Engineer: The target is a PTS EIIA type-1 domain-containing protein from Mycoplasmatota: MLLSFKKPIEGTYLDITHAKDDVFSQKLLGPGFVVKPINPQIVSPIYGKIKMIYPTHHAIAISNDEVDILIHVGLNETLRNPSYFKLHVSLHDEVKQGDLLLELLIKDLELKEQDLSTPVVFVQKKDFKILETNHDILTLDIKD

The starting minibinder is: MSREEQIKELRKILNVILKKMAKVERVLFGIFARILREGEIPELLKAWKDASKEHLALAKEMIQVQSQIRALQ

Structure prediction before any mutation:
């Protein structure tokens, strides 16, 4: 299935297998990316609805009829502090590709020192392939 | 007990909390996966809510211990 996907985070994108956490790197939740962010804004990669927000606000799932995407900020549990995150959305909100979801409120010095590696996962999919790249918009072939 | 020894003991406590949080987060991942497959049925929504409360309570404990460590540094 073809998906128009906006890179939700400005940063360095690697395959999910590079994540330093077994749940993500072994694709137990699905394939995807791990991103090392350089800016605090996290935007929606797709048109959809907010399906879930984790209680400490570090992770958000966006869903439409074709995919569920989990964005999970940070692999270190010390980042599970709600004061580090500003939500711009609520559960069940409709969002457009590029809408602001989450903003990191970590102080500038700590931002550079924290490992903010962020999995972006196509939940319960088998694989994906990048067919085209146009700036920050990817055309993905998502495999069930 | 010296300041350094107090920090070391607090870090041991913090590590226990972090391990519990990781465990609850894996439970949350499992419940989330079931909600996607089976829908937002009342039993799954309750399980999500209960695990979320536990995760948030552990996060508050983590923040308290981190604050105590900062106060000694």
């Amino acid at each position: 299935m073809l998906l128009s996907f906006k890179k939700p985070i400005e940063g360095t994108y690697l395959d999910i297998t590079h994540a330093k956490d077994d749940v993500f790197s072994q694709k137990l939740l699905g394939p995807g990316f791990v991103v090392k962010p350089i800016n605090p804004q996290i935007v929606s990669p797709i048109y959809g609805k907010i399906k879930m927000i984790y209680p400490t606000h570090h992770a958000i799932a966006i869903s439409n009829d074709e995919v569920d995407i989990l964005i999970h900020v940070g692999l270190n549990e010390t980042l599970r502090n709600p004061s580090y995150f500003k939500l711009h959305v609520s559960l069940h909100d409709e969002v457009k590709q590029g809408d602001l979801l989450l903003e990191l409120l970590i102080k500038d010095l700590e931002l550079k020192e924290q490992d903010l590696s962020t999995p972006v996962v196509f939940v319960q999919k088998k694989d994906f392939k990048i067919l085209e790249t146009n700036h920050d918009i990817l055309t993905l072939d998502i495999k069930d | 007990m010296s300041r350094e020894e107090q920090i070391k003991e607090l870090r041991k406590i913090l590590n226990v909390i972090l391990k519990k949080m990781a465990k609850v987060e894996r439970v949350l991942f499992g419940i989330f996966a079931r909600i996607l497959r089976e829908g937002e049925i009342p039993e799954l929504l309750k399980a999500w809510k209960d695990a979320s409360k536990e995760h948030l309570a552990l996060a508050k404990e983590m923040i308290q211990v981190q604050s105590q460590i900062r106060a000694l540094q």

Analyst: Every structure and binding outcome here is a prediction from a modelled interface, not a measurement.

Engineer: Is changing the binder's Arg26 to Tyr favourable for binding?

Analyst: It is predicted to be neutral, so the starting design remains the baseline. Either side chain rests against target Val23 from the first helix. A backbone hydrogen bond between binder Ala33 and target Gln124 disappears at no evident cost.

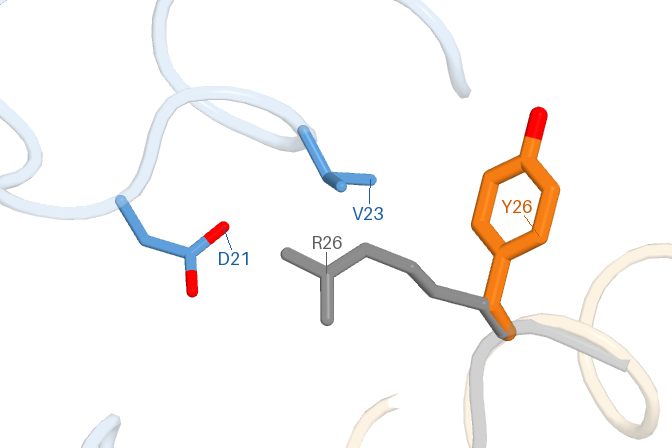
Arg26 to Tyr, with the old side chain in gray, the new one in orange, and target Asp21 and Val23 in blue. In every panel, a dashed line is a polar contact in that particular model; some don't hold up in repeat predictions, and the text doesn't count them.

Engineer: How is binding affected by Leu36 to Asn?

Analyst: Negatively, in the prediction. Leucine, late in the first helix, lies against target Lys51, Asp68 and Val123. Asparagine hydrogen-bonds to Asp68 but loses Lys51, and binder Glu40 loses its salt bridge to that lysine too. The new bond apparently cannot make up for this.

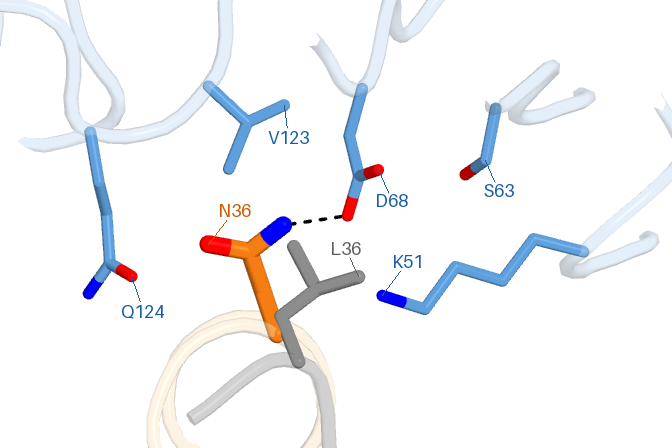
Leu36 to Asn, with target Lys51, Asp68 and Val123.

Engineer: Does the His55 to Asn design hold onto the target as well as before?

Analyst: Yes, it is expected to hold about as well, and the baseline stays. In the second helix, histidine touches target Pro55 and Arg80, while the smaller asparagine reaches only Pro55. That particular contact with Arg80 seems dispensable.

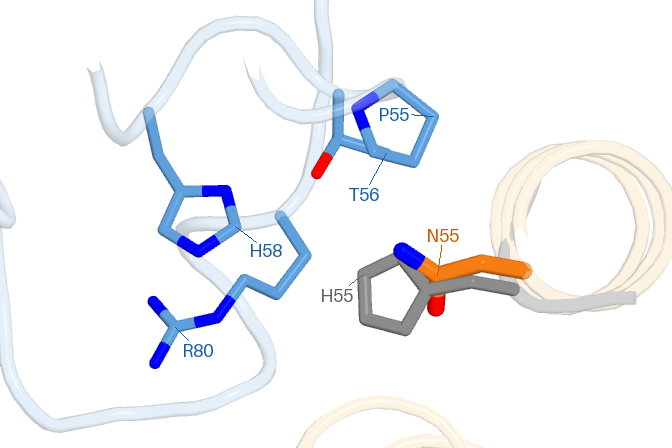
Binder His55 to Asn, with target Pro55 and Arg80.

Engineer: How does the Gln66 to Leu substitution alter the interaction?

Analyst: It leaves the predicted strength essentially unaltered, so Gln66 stays. This second-helix glutamine only grazes target Thr78. Leucine makes fuller contact there, without a clear benefit.

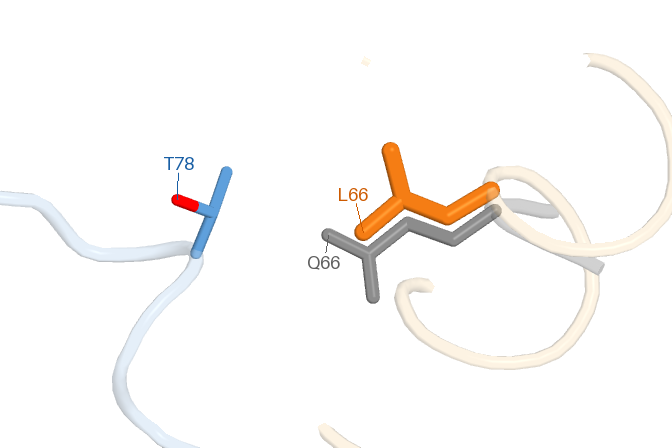
Gln66 to Leu, with target Thr78.

Engineer: Tell me what Met62 to Ser does to affinity.

Analyst: It raises predicted affinity, and this design becomes the baseline. Methionine reaches from the second helix to target Thr78, whereas serine has no lasting target contact. However, binder Ala59 now meets target Arg80, and binder Gln66 settles against Thr78. Removing bulk may let the neighbouring residues sit closer.

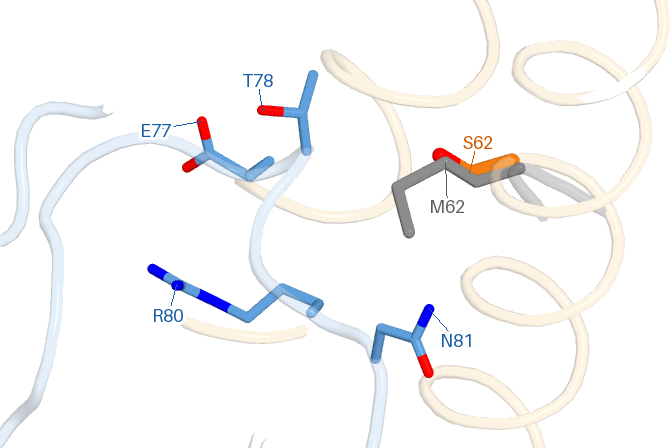
Met62 to Ser, with target Thr78 and Arg80.

Engineer: On that baseline, does Gln66 to Met make a stronger binder?

Analyst: No, it is predicted to be weaker. Both side chains lie against target Thr78, so the contacts do not explain the drop. Gln66 is retained.

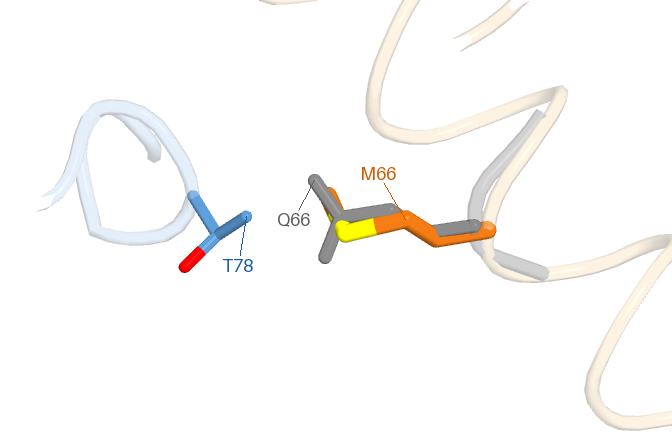
Gln66 to Met, with target Thr78.

Engineer: Is Ser52 to Glu together with Ile63 to Leu a favourable change?

Analyst: No, the pair is predicted to be strongly unfavourable. These second-helix positions keep their respective target partners, Pro55 and Asn81. Elsewhere, binder Phe29 gains target Leu70 and binder Phe32 gains target Lys51, but binder Leu28 loses Pro55. That suggests a shifted fit, though neither substitution can be blamed alone.

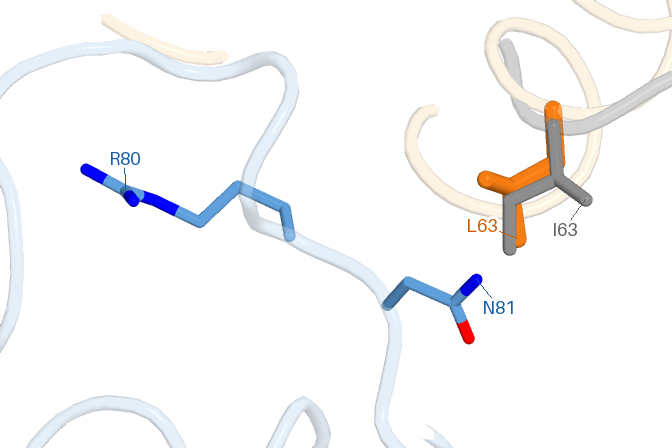
Ile63 to Leu, with target Arg80 and Asn81.

Engineer: How is binding affected by Leu28 to Arg?

Analyst: Very negatively, according to the prediction. Leucine in the first helix sits against target Pro55. The arginine design has no reliably modelled placement, so its contacts are unknown. A long, charged side chain plausibly fits poorly against the nonpolar proline ring.

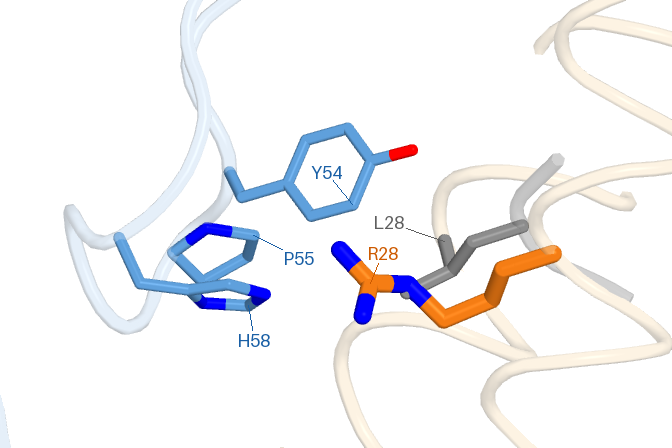
Leu28 to Arg, with target Tyr54, Pro55 and His58.

Engineer: Does the Glu25 to Lys design still hold on as well?

Analyst: No, its predicted hold is far weaker. From the first helix, glutamate hydrogen-bonds to target His58 and His72 and forms a salt bridge with target Arg80. Lysine instead pairs with target Asp21 and Glu77, while bringing positive charge close to Arg80. Binder His55 also loses target Pro55. The new salt bridges seem a poor replacement for the original network.

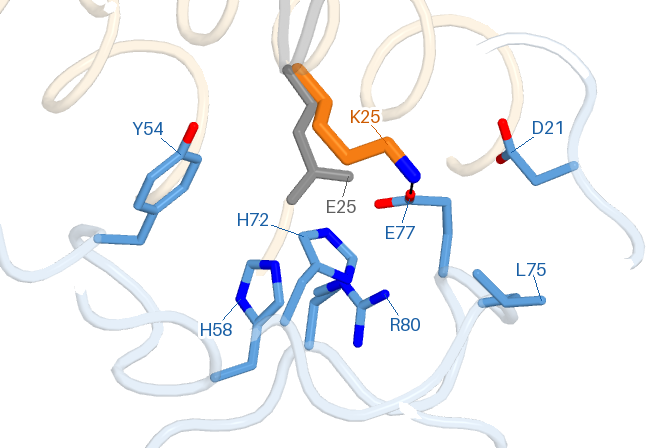
Glu25 to Lys, with target Asp21, His58, His72, Glu77 and Arg80.

Engineer: State how Ile63 to Ala alters the interaction.

Analyst: The modelled interaction is diminished. Isoleucine rests on target Asn81, which alanine scarcely reaches. Binder Arg26 also loses target Val23, and binder Ala59 loses target Arg80, so isoleucine's bulk may help seat the binder more broadly.

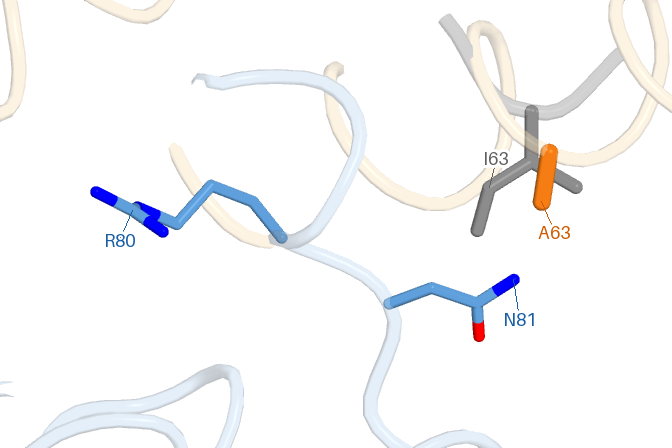
Ile63 to Ala, with target Arg80 and Asn81.

Engineer: What do Arg26 to Met and Leu44 to Asn together do to affinity?

Analyst: They raise computed affinity, and both join Ser62 in the baseline. Methionine keeps arginine's contact with target Val23, while position 44, in the second helix, has no persistent target contact in either form. Binder Glu40 gains a hydrogen bond to target His92, and binder Phe29 loses Val23. The new bond may help, but the gain cannot be assigned to either substitution.

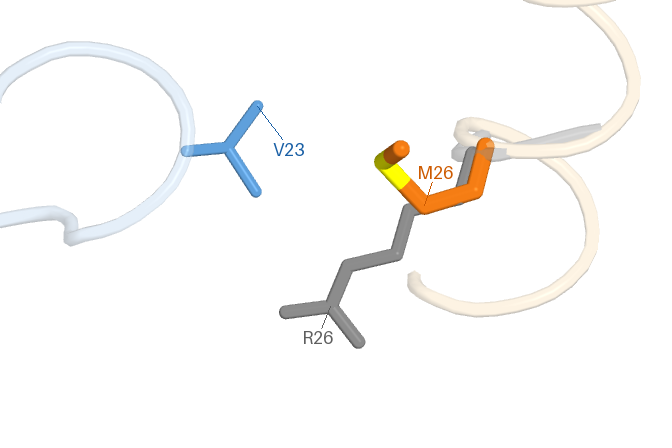
Arg26 to Met, with target Val23.

Engineer: Is the Phe29 to Pro design a stronger binder?

Analyst: No, it is predicted to be much weaker. Phenylalanine in the first helix nestles among target Leu29, Tyr54, Leu70 and His72, and proline keeps only Leu29. Binder Glu25 loses its hydrogen bonds to the target histidines, and binder Leu28 loses target Pro55. New contacts from binder Phe32 to target Lys51 and binder Ala33 to target Gln124 do not compensate. Proline lacks a backbone amide hydrogen and probably distorts the helix.

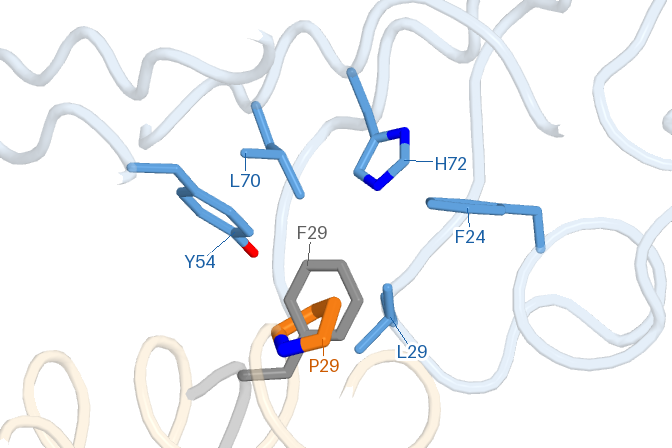
Binder Phe29 to Pro, with target Leu29, Tyr54, Leu70 and His72.

Engineer: Is Ile63 to Tyr favourable for binding?

Analyst: No, the prediction is unfavourable. Despite its size, tyrosine only brushes target Asn81, where isoleucine fits closely. Binder Glu25 gains contact with target Tyr54, but that does not rescue the design. Since alanine also fares worse, shape seems to matter here more than size alone.

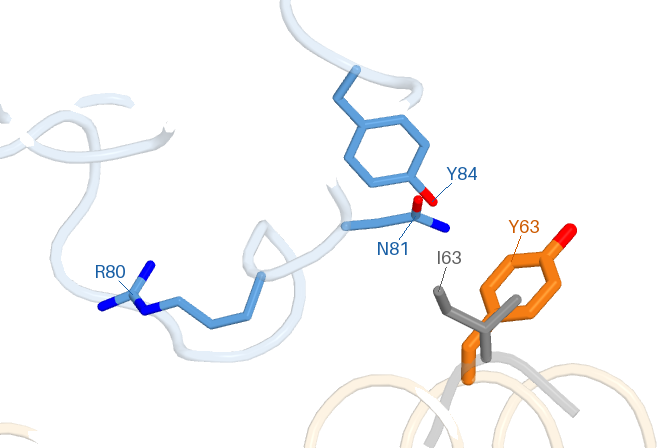
Ile63 to Tyr, with target Arg80, Asn81 and Tyr84.

Engineer: How is binding affected by Phe29 to Gly?

Analyst: Negatively, as modelled. The ring's contacts with target Leu29, Tyr54, Leu70 and His72 dwindle to a faint touch on Tyr54. Binder Met26 loses target Val23, and binder Phe32 loses target Val123. Glycine probably leaves a gap and makes the helix more flexible, although it costs less than proline.

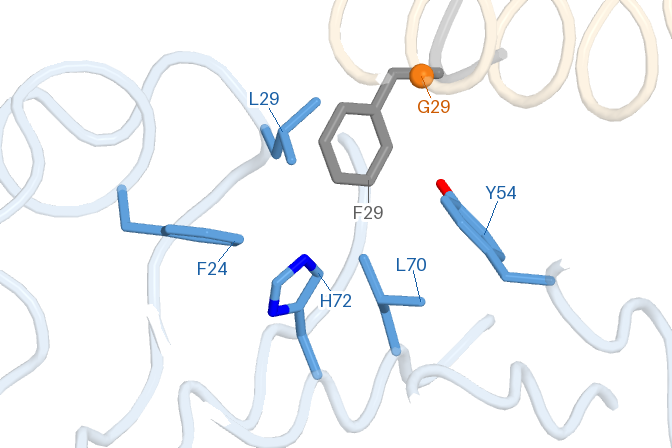
Binder Phe29 to Gly, with target Leu29, Tyr54, Leu70 and His72.

Engineer: Does the Leu18 to Met design hold on as well as the baseline?

Analyst: Yes, about as well in the prediction, so Leu18 stays. Both side chains reach target Glu77 and Thr78 from the first helix. Their similar size and nonpolar character probably let them do the same job.

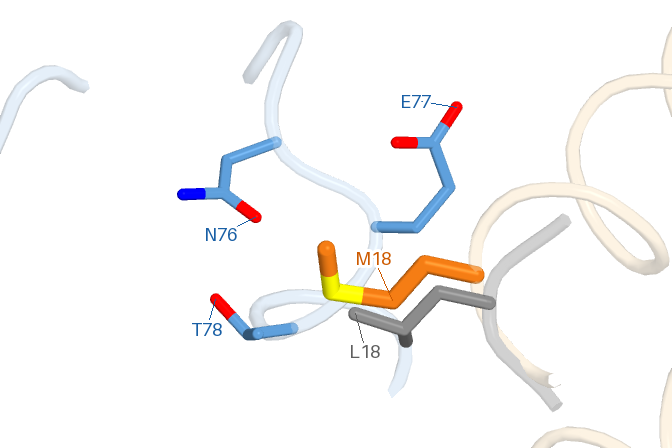
Leu18 to Met, with target Glu77 and Thr78.

Engineer: How does Glu25 to Lys combined with His55 to Arg alter the interaction?

Analyst: The predicted interaction is greatly diminished. In the baseline, Glu25 bonds with target His58, His72 and Arg80, and binder His55 touches target Pro55, Thr56 and Arg80. No dependable bound arrangement emerges for the new design. Added positive charge near Arg80 may be responsible, but Lys25 alone is already very damaging on an earlier baseline, so the role of Arg55 is unclear.

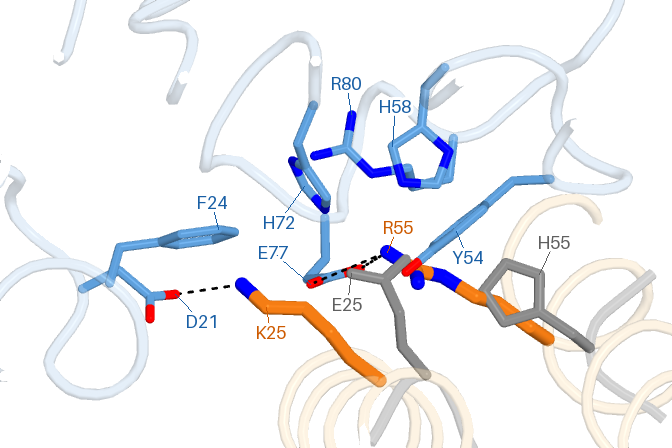
Glu25 to Lys and His55 to Arg, with target His58, His72 and Arg80.

Engineer: Tell me what Phe29 to His does to affinity.

Analyst: It raises predicted affinity, and His29 enters the baseline. Histidine keeps a ring against target Leu29 and Tyr54 and adds a hydrogen bond to Tyr54, while giving up target Leu70 and His72. Binder Glu40 loses its bond to target His92, and binder His55 loses target Thr56. A ring that can both pack and hydrogen-bond appears to outweigh those losses.

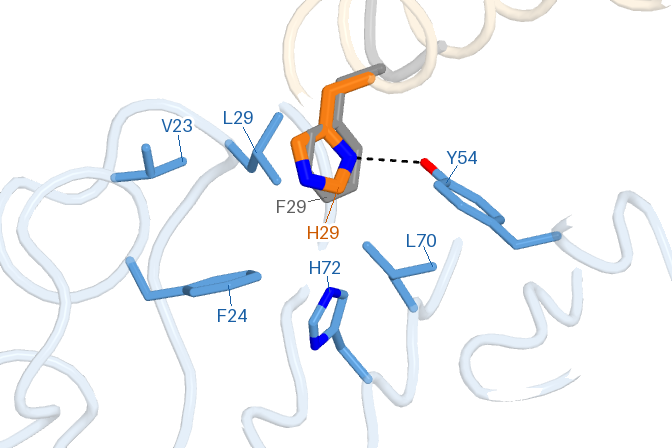
Binder Phe29 to His, with target Leu29, Tyr54, Leu70 and His72.

Engineer: Which design is best overall?

Analyst: The one carrying Arg26 to Met, Phe29 to His, Leu44 to Asn and Met62 to Ser. It is predicted to bind far better than the start, with a confidently modelled interface.

Its sequence is: MSREEQIKELRKILNVILKKMAKVEMVLHGIFARILREGEIPENLKAWKDASKEHLALAKESIQVQSQIRALQ

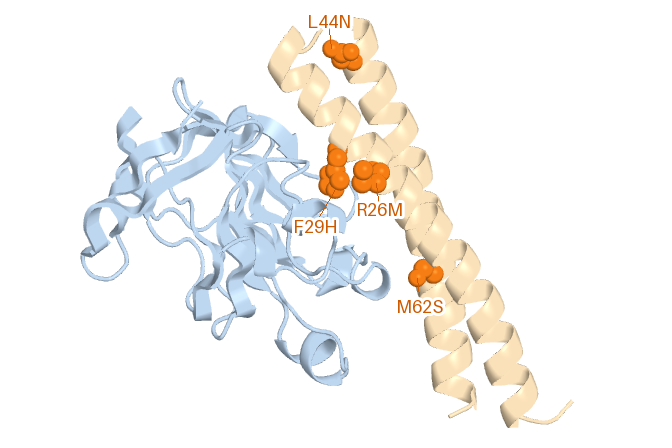
The whole final complex, with the target in pale blue, the binder in pale orange and the side chains that differ from the start as orange spheres.

Engineer: What does this target want from a binder?

Analyst: The predictions favour a polar anchor flanked by nonpolar packing. Binder Glu25 supplies the anchor, engaging target His58, His72 and Arg80. Nearby, they favour leucine at binder position 28 against target Pro55, and a ring at binder position 29, preferably histidine with its hydrogen bond to target Tyr54.

Further along, binder Leu36 suits the patch formed by target Lys51, Asp68 and Val123, where binder Glu40 pairs with the lysine. Binder Phe32 and Trp48 cover target Met52, though no substitution tests them. In the second helix, isoleucine is preferred at 63 against target Asn81, and a small serine beats methionine at 62. Binder positions 18, 26 and 55 tolerate some variation, while Met26 and Asn44 are supported only as a pair.

The predictions argue most strongly against positive charge at binder positions 25 or 28, proline at 29, and Glu52 combined with Leu63. They also disfavour glycine at 29, asparagine at 36, alanine or tyrosine at 63, and methionine at 66. An added hydrogen bond or salt bridge is no guarantee of better predicted binding, because it has to be weighed against the contacts it displaces.